User: What surface does this nanobody cover on its target, a bacterial protein with a LAGLIDADG homing endonuclease domain?

Target sequence: MAIIRNAETIEAAKTLLRSYYERNGCIRFRQDQPEKGRLGGVELRFIVGNMNERREVSNALKVLSIPHGRVYRKQPTRRQWVVPLYTRVNIVRLLQLVQPENHENLLQRIQEIIKRKSKSESKLLDQN

Starting nanobody: QVQLVESGGGSVQAGGSLRLSCAASGKTFSLTAMGWFRQAPGKEREGVAALSWLLPSTYYADSVKGRFTVSLDNAKNTVYLQMNSLKPEDTALYYCAAIDRDTSLYRSESEYAYWGQGTQVTVSA

Backbone model:
């Protein structure tokens, strides 16, 4: 039976997203390019294996009021899709609400990136 | 787009208390901080208190520490400013403001993109 689990409550959405993230989710940290004013690119990925899983993740994010990026296929030859979060703000919100394993370390890394970016932007404005 | 609406202003005698509210509506999911600013007649606008849920952290101006408390409800759409032990020098137009980007500079007025119309607080001797 193909039952789509539509989380109706905030707690159900958190539980569902934690399960998906801990299964095979990840965060990609991109190399800084400070000479171009580009610091701290990050992407959080939920990796799902079918359209029902994609819809469950997308719905749970909607319940938490966390927008996600365009869903994309990981490889043409595999049945894997990525539901991505592209902004540091949305990734921090997800980690704070869902609290997957190791979330405190991940939060610290992202918050340090935000602080570096803010400091760099303030320095550039001051040099004008 | 985010809209901010302040409420709770009014007149009180020195030593009294007021609680200001700031309700945010619209695309509030992008907000990372909210703060309170005030402007007394003939003076420049100054930061009073702010809360960042991105870091997280709170900030208070020295002149209000121990007397004012900023808080956020669980829905994160409304910020409050509890003002106790009010003094005549707290008389001002109080503004709510919000940041919609990933910055740690939530103490800086220039980072605030959205502003309310203000609510008047008058403290008589």
């Amino acid at each position: 039976m193909a039952i789509i689990r539509n989380a109706e409550t905030i707690e159900a959405a958190k539980t569902l997203l934690r399960s998906y993230y801990e299964r095979n989710g990840c965060i990609r940290f991109r190399q800084d390019q400070p000479e171009k004013g580009r610091l701290g690119g990050v992407e959080l990925r939920f990796i799902v294996g079918n359209m029902n899983e994609r819809r469950e993740v997308s719905n749970a994010l909607k319940v938490l009021s966390i927008p996600h990026g365009r869903v994309y296929r990981k490889q043409p030859t595999r049945r894997q899709w990525v539901v991505p979060l592209y902004t540091r703000v949305n990734i921090v919100r997800l980690l704070q609400l869902v609290q997957p394993e190791n979330h405190e370390n991940l939060l610290q890394r992202i918050q340090e990136i935000i602080k570096r970016k803010s400091k760099s932007e303030s320095k550039l404005l001051d040099q004008n | 787009q985010v809209q901010l609406v302040e409420s709770g202003g009014g007149s009180v005698q020195a030593g009294g208390s007021l609680r200001l509210s700031c309700a945010a509506s619209g695309k509030t999911f992008s907000l990372t901080a909210m703060g309170w600013f005030r402007q007394a007649p003939g003076k420049e606008r100054e930061g009073v208190a702010a809360l960042s849920w991105l870091l997280p952290s709170t900030y208070y101006a020295d002149s209000v520490k121990g007397r004012f408390t900023v808080s956020l409800d669980n829905a994160k759409n409304t910020v409050y400013l509890q003002m106790n032990s009010l003094k005549p020098e707290d008389t001002a137009l109080y503004y709510c403001a919000a940041i919609d980007r990933d910055t740690s500079l939530y103490r800086s007025e220039s980072e605030y993109a959205y502003w309310g119309q203000g609510t008047q607080v008058t403290v008589s001797a």

Reply: It covers a mostly helical patch where hydrophobic side chains lie among polar and charged ones. The structures and binding changes here are all computed, and none is confirmed by measurement. Numbering runs sequentially along each chain, without an antibody scheme. Every mutation is in the nanobody, and each mutant is compared with the parent, the best design so far.

User: In CDR3, Thr103 hydrogen-bonds to the target's Ser118. What does Thr103 to Val do?

Reply: Predicted affinity falls sharply, and the mutant cannot be placed reliably on the target. Valine has a similar shape but no hydroxyl, so that polar group may matter in this parent.

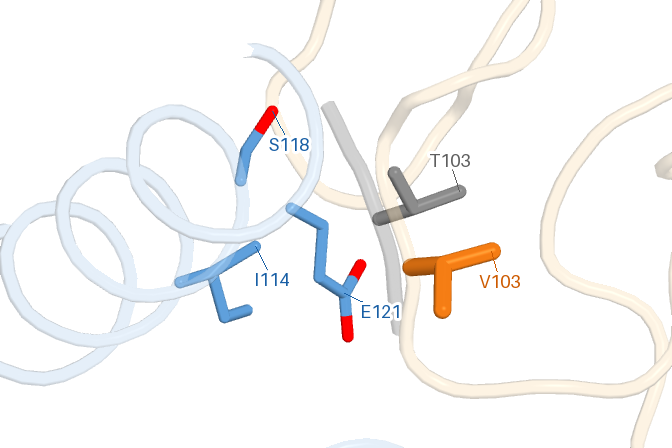
Thr103 to Val near Ile114, Ser118 and Glu121, with the old side chain gray, the new one orange and target residues blue. Throughout, dashed lines are the polar contacts of just the one model drawn; a bond that most other predictions lack is treated as absent in the text.

User: Leu105, also in CDR3, rests against the target's Ser118. What about Leu105 to Phe?

Reply: It is predicted to weaken binding. The pose becomes uncertain, perhaps because the ring is too bulky here.

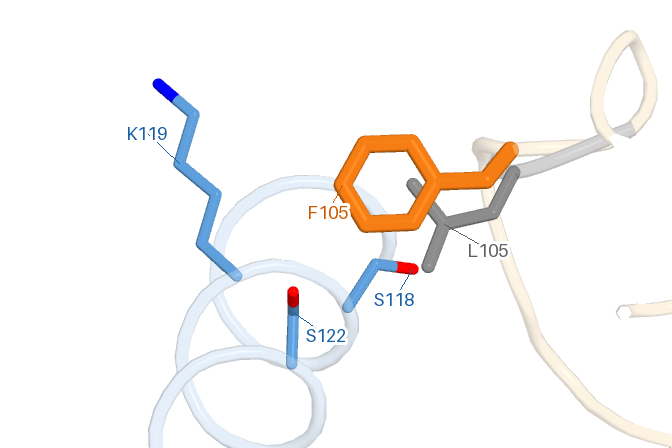
Leu105 to Phe, with the target's Ser118, Lys119 and Ser122.

User: In CDR1, Phe29 lies against the target's Pro67 and hydrogen-bonds through its backbone to Arg93, while Ser30 has no stable partner. What follows from Phe29 to Leu with Ser30 to Asp?

Reply: Predicted binding is much weaker, with no dependable pose. Either the lost ring or the added charge could be responsible.

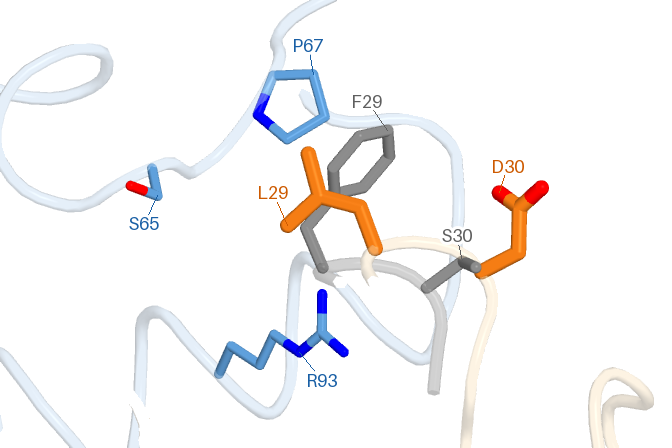
Phe29 to Leu and Ser30 to Asp, with the target's Ser65, Pro67 and Arg93.

User: Arg101 in CDR3 forms a salt bridge with the target's Glu121. How about Arg101 to Glu, with Ser30 to Asn at that unpartnered CDR1 position?

Reply: Predicted affinity decreases greatly, and the binding geometry is unresolved. The charge reversal would set two acids face to face, a plausible cause, though it is not tested alone.

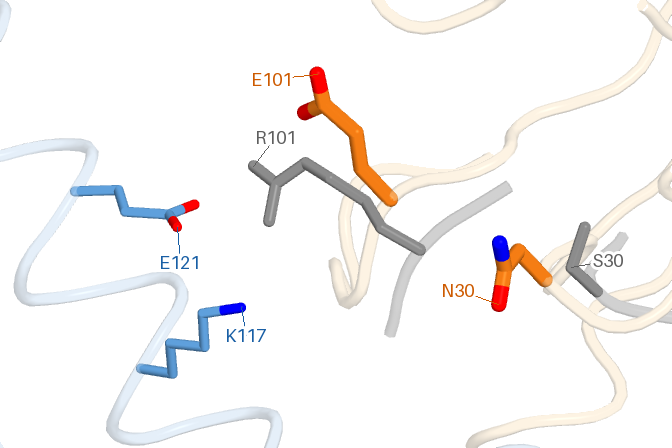
Arg101 to Glu and Ser30 to Asn, with the target's Lys117 and Glu121.

User: Ser104 in CDR3 touches the target's Lys115 and hydrogen-bonds to Ser118 through backbone and side chain. Suppose Ser104 to Asp comes with Arg101 to Gly, at the salt bridge?

Reply: The pair is predicted to weaken binding severely, and no trustworthy pose emerges. Glycine cannot form the salt bridge and may loosen the loop, while aspartate may fit poorly in serine's place.

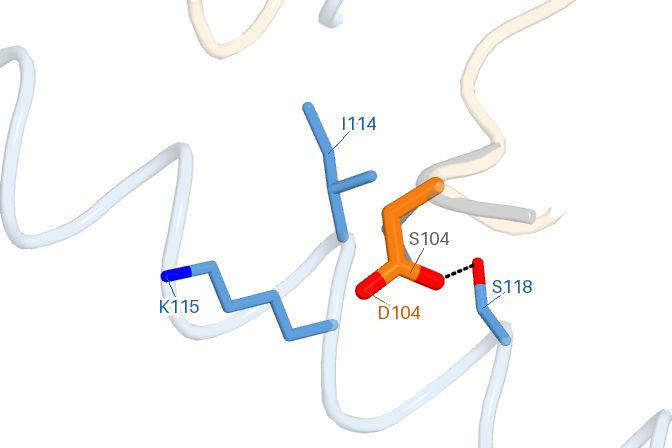
Ser104 to Asp, with the target's Ile114, Lys115 and Ser118.

User: In CDR2, Leu55 sits against the target's Lys115, with a backbone hydrogen bond to Gln111. What about Leu55 to Ile together with Ser30 to Asn?

Reply: Predicted affinity rises, and this mutant becomes the parent. Ile55 keeps the same contacts and Asn30 still has no regular partner, so the contacts neither explain the gain nor show which mutation supplies it.

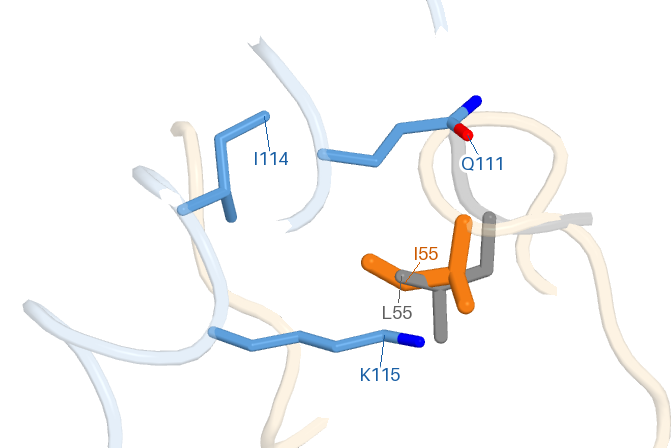
Leu55 to Ile, with the target's Gln111, Ile114 and Lys115.

User: Back at Leu105, against the target's Ser118, what does Leu105 to Asp do?

Reply: Predicted binding is far weaker, and the nanobody's placement is in doubt. A carboxylate may be costly to shield from water here, or be repelled by the target's Glu121.

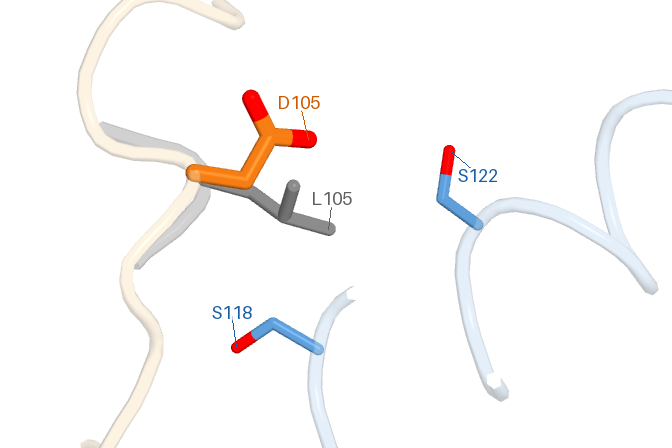
Leu105 to Asp, with the target's Ser118 and Ser122.

User: And Ser104 to Thr with Leu105 to Lys, changing two residues that meet the target's Ser118?

Reply: There is a large fall in predicted affinity, again without a reliable pose. Threonine's extra methyl could crowd the helix, or lysine's charge could be unwelcome; the effects cannot be separated.

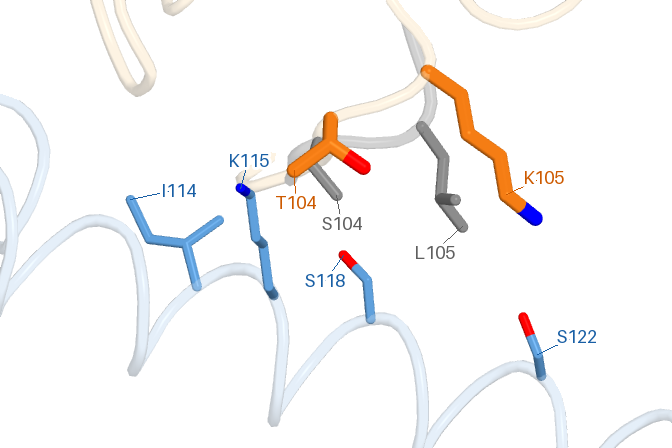
Ser104 to Thr and Leu105 to Lys, with the target's Ile114, Lys115, Ser118 and Ser122.

User: What if the leucine against the target's Ser118 becomes an amide, Leu105 to Asn?

Reply: Predicted affinity is about the same, so the parent stays. Asn105 trades that packing for a hydrogen bond to the target's Ser122. Alongside phenylalanine and aspartate, this suggests the position suits a neutral, medium-sized side chain, polar or not.

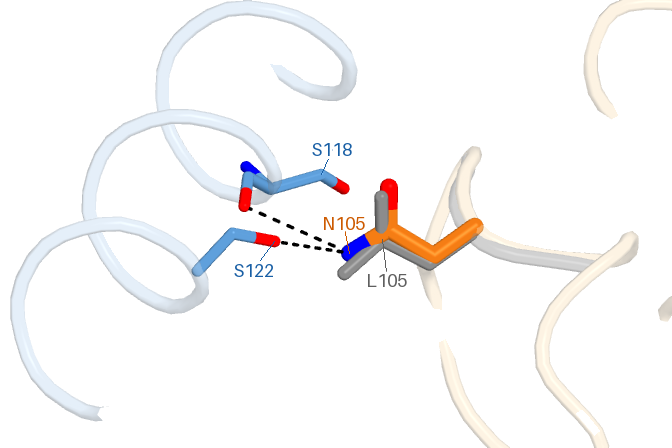
Leu105 to Asn, with the target's Ser118 and Ser122.

User: Asp102 in CDR3 forms a salt bridge with the target's Arg88 and touches Val89. What about Asp102 to Glu?

Reply: It is predicted to strengthen binding and is carried forward. Glu102 keeps both contacts and adds packing against the target's Arg88 and Ile114, probably thanks to its extra methylene. The nanobody's Thr103 loses its hydrogen bond to Ser118, so that bond appears dispensable in this setting.

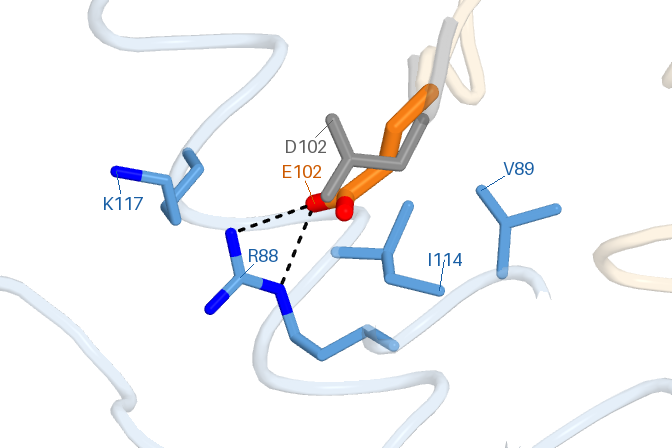
Asp102 to Glu, with the target's Arg88, Val89, Ile114 and Lys117.

User: Pro56 in CDR2 only grazes the target's Gln96 and Gln111. How does Pro56 to Ser fare?

Reply: Predicted affinity increases, making this the new parent. Ser56 hydrogen-bonds to the target's Gln111, while Ile55 gives up its backbone bond to that residue. A hydroxyl and a freer backbone may let the loop meet the glutamine more comfortably.

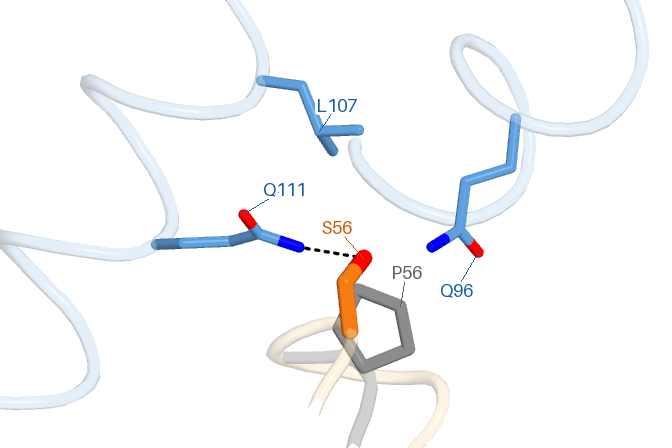
Pro56 to Ser, with the target's Gln96, Leu107 and Gln111.

User: Leu31 in CDR1 makes no lasting contact, and Ser104 still meets the target's Lys115 and Ser118. What about Leu31 to Val with Ser104 to Asn?

Reply: Predicted binding is much weaker. Val31 just brushes the target's Arg93. Asn104 keeps the hydrogen bonds to Ser118 but packs there instead of on Lys115, and the nanobody's Leu105 loses its Ser118 contact. The larger side chain may shift the loop, though Val31 could also contribute.

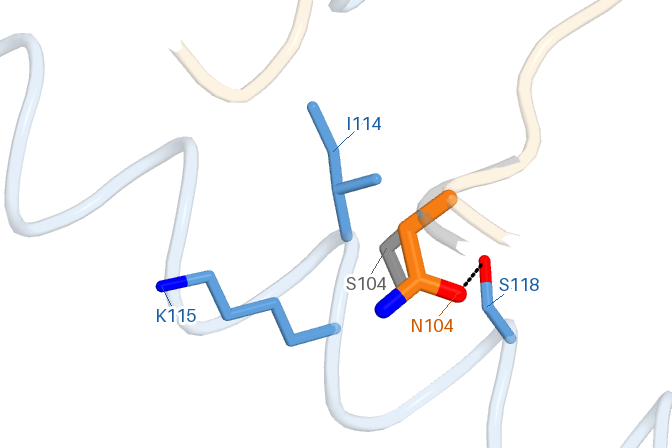
Ser104 to Asn, with the target's Ile114, Lys115 and Ser118.

User: Leu54 in CDR2 nestles among the target's Val89, Val92 and Ile114, and its backbone hydrogen-bonds to Gln111. What does Leu54 to Phe do?

Reply: Predicted affinity falls steeply, and no convincing pose remains. This hydrophobic patch probably fits leucine too closely to accept a rigid ring.

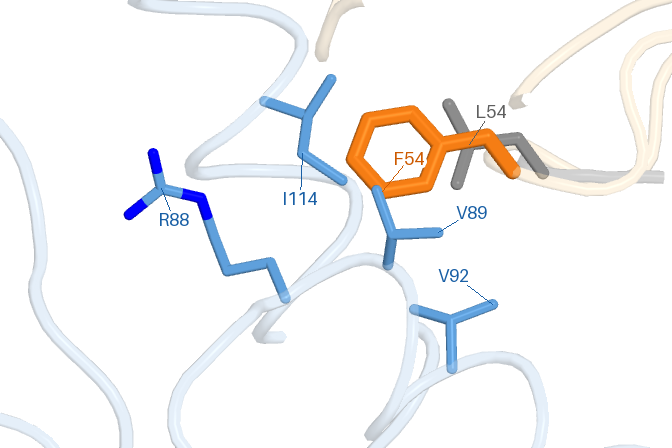
Leu54 to Phe, with the target's Arg88, Val89, Val92 and Ile114.

User: In this parent, Phe29's steady contact is its backbone hydrogen bond to the target's Arg93. And Phe29 to Tyr?

Reply: Predicted binding is essentially unchanged, and phenylalanine stays. Tyr29 keeps the bond and also touches the target's Ser65, which apparently adds little.

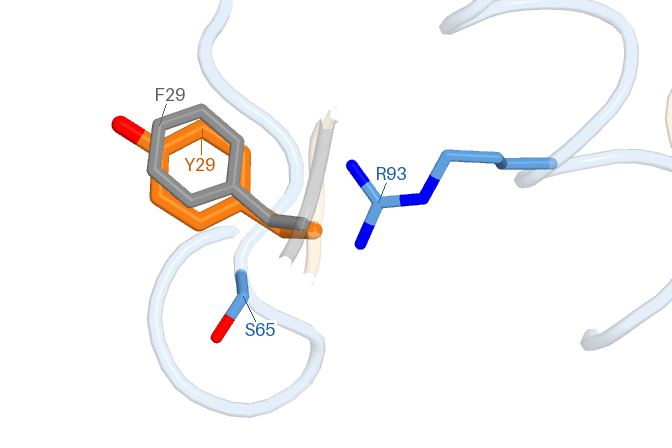
Phe29 to Tyr, with the target's Ser65 and Arg93.

User: Trp53 in CDR2 makes a backbone hydrogen bond to the target's Gln96. What happens with Trp53 to Thr?

Reply: Predicted affinity holds roughly level, so the parent is retained. Thr53 makes the same bond, which likely explains why the large ring can go.

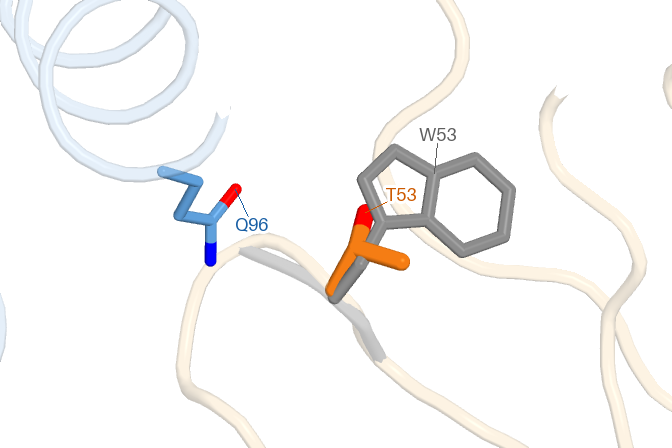
Trp53 to Thr, with the target's Gln96.

User: Thr103 now only skims the target's Ile114 and Ser118, while Ser104 holds Lys115 and Ser118. What about Thr103 to Phe with Ser104 to Pro?

Reply: This is predicted to weaken binding greatly, and the pose is unreliable. Proline removes both a hydroxyl and a backbone NH, and phenylalanine may crowd the helix; either could disrupt the loop.

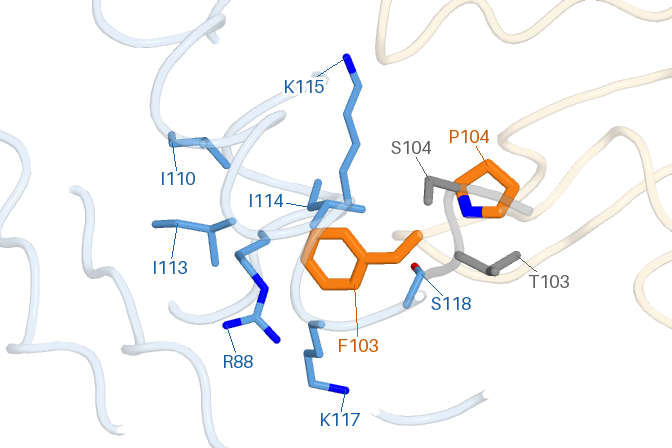
Thr103 to Phe and Ser104 to Pro laid onto the parent's pose, with target residues including Ile114, Lys115 and Ser118.

User: Which design is best overall?

Reply: It is the one carrying Ser30 to Asn, Leu55 to Ile, Pro56 to Ser and Asp102 to Glu. Its predicted binding is far stronger than the starting nanobody's, and its interface is modelled with confidence.

Final nanobody: QVQLVESGGGSVQAGGSLRLSCAASGKTFNLTAMGWFRQAPGKEREGVAALSWLISSTYYADSVKGRFTVSLDNAKNTVYLQMNSLKPEDTALYYCAAIDRETSLYRSESEYAYWGQGTQVTVSA

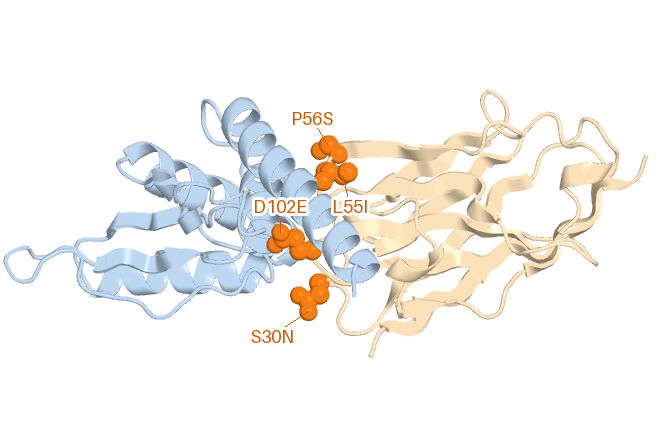
The final complex, with the target pale blue, the nanobody pale orange and the side chains that differ from the start as orange spheres.

User: What does this target want from a binder?

Reply: The predictions favor a close aliphatic fit surrounded by matched polar groups. In CDR2, that means leucine at 54 against the target's Val89, Val92 and Ile114, an aliphatic residue at 55 against Lys115, and serine at 56 for Gln111. In CDR3, they favor arginine at 101 for the target's Glu121, glutamate at 102 for Arg88, and a neutral, medium-sized residue at 105. Serine at 104 seems worth keeping for Ser118, though it is only ever replaced alongside another mutation, as is Arg101.

The nanobody's positions 29 and 53 bond through their backbones and tolerate the tyrosine and threonine tried there. The predictions argue against phenylalanine at 54 or 105, aspartate at 105 and valine at 103, and, less certainly, against removing the positive charge at 101 or enlarging the side chain at 104.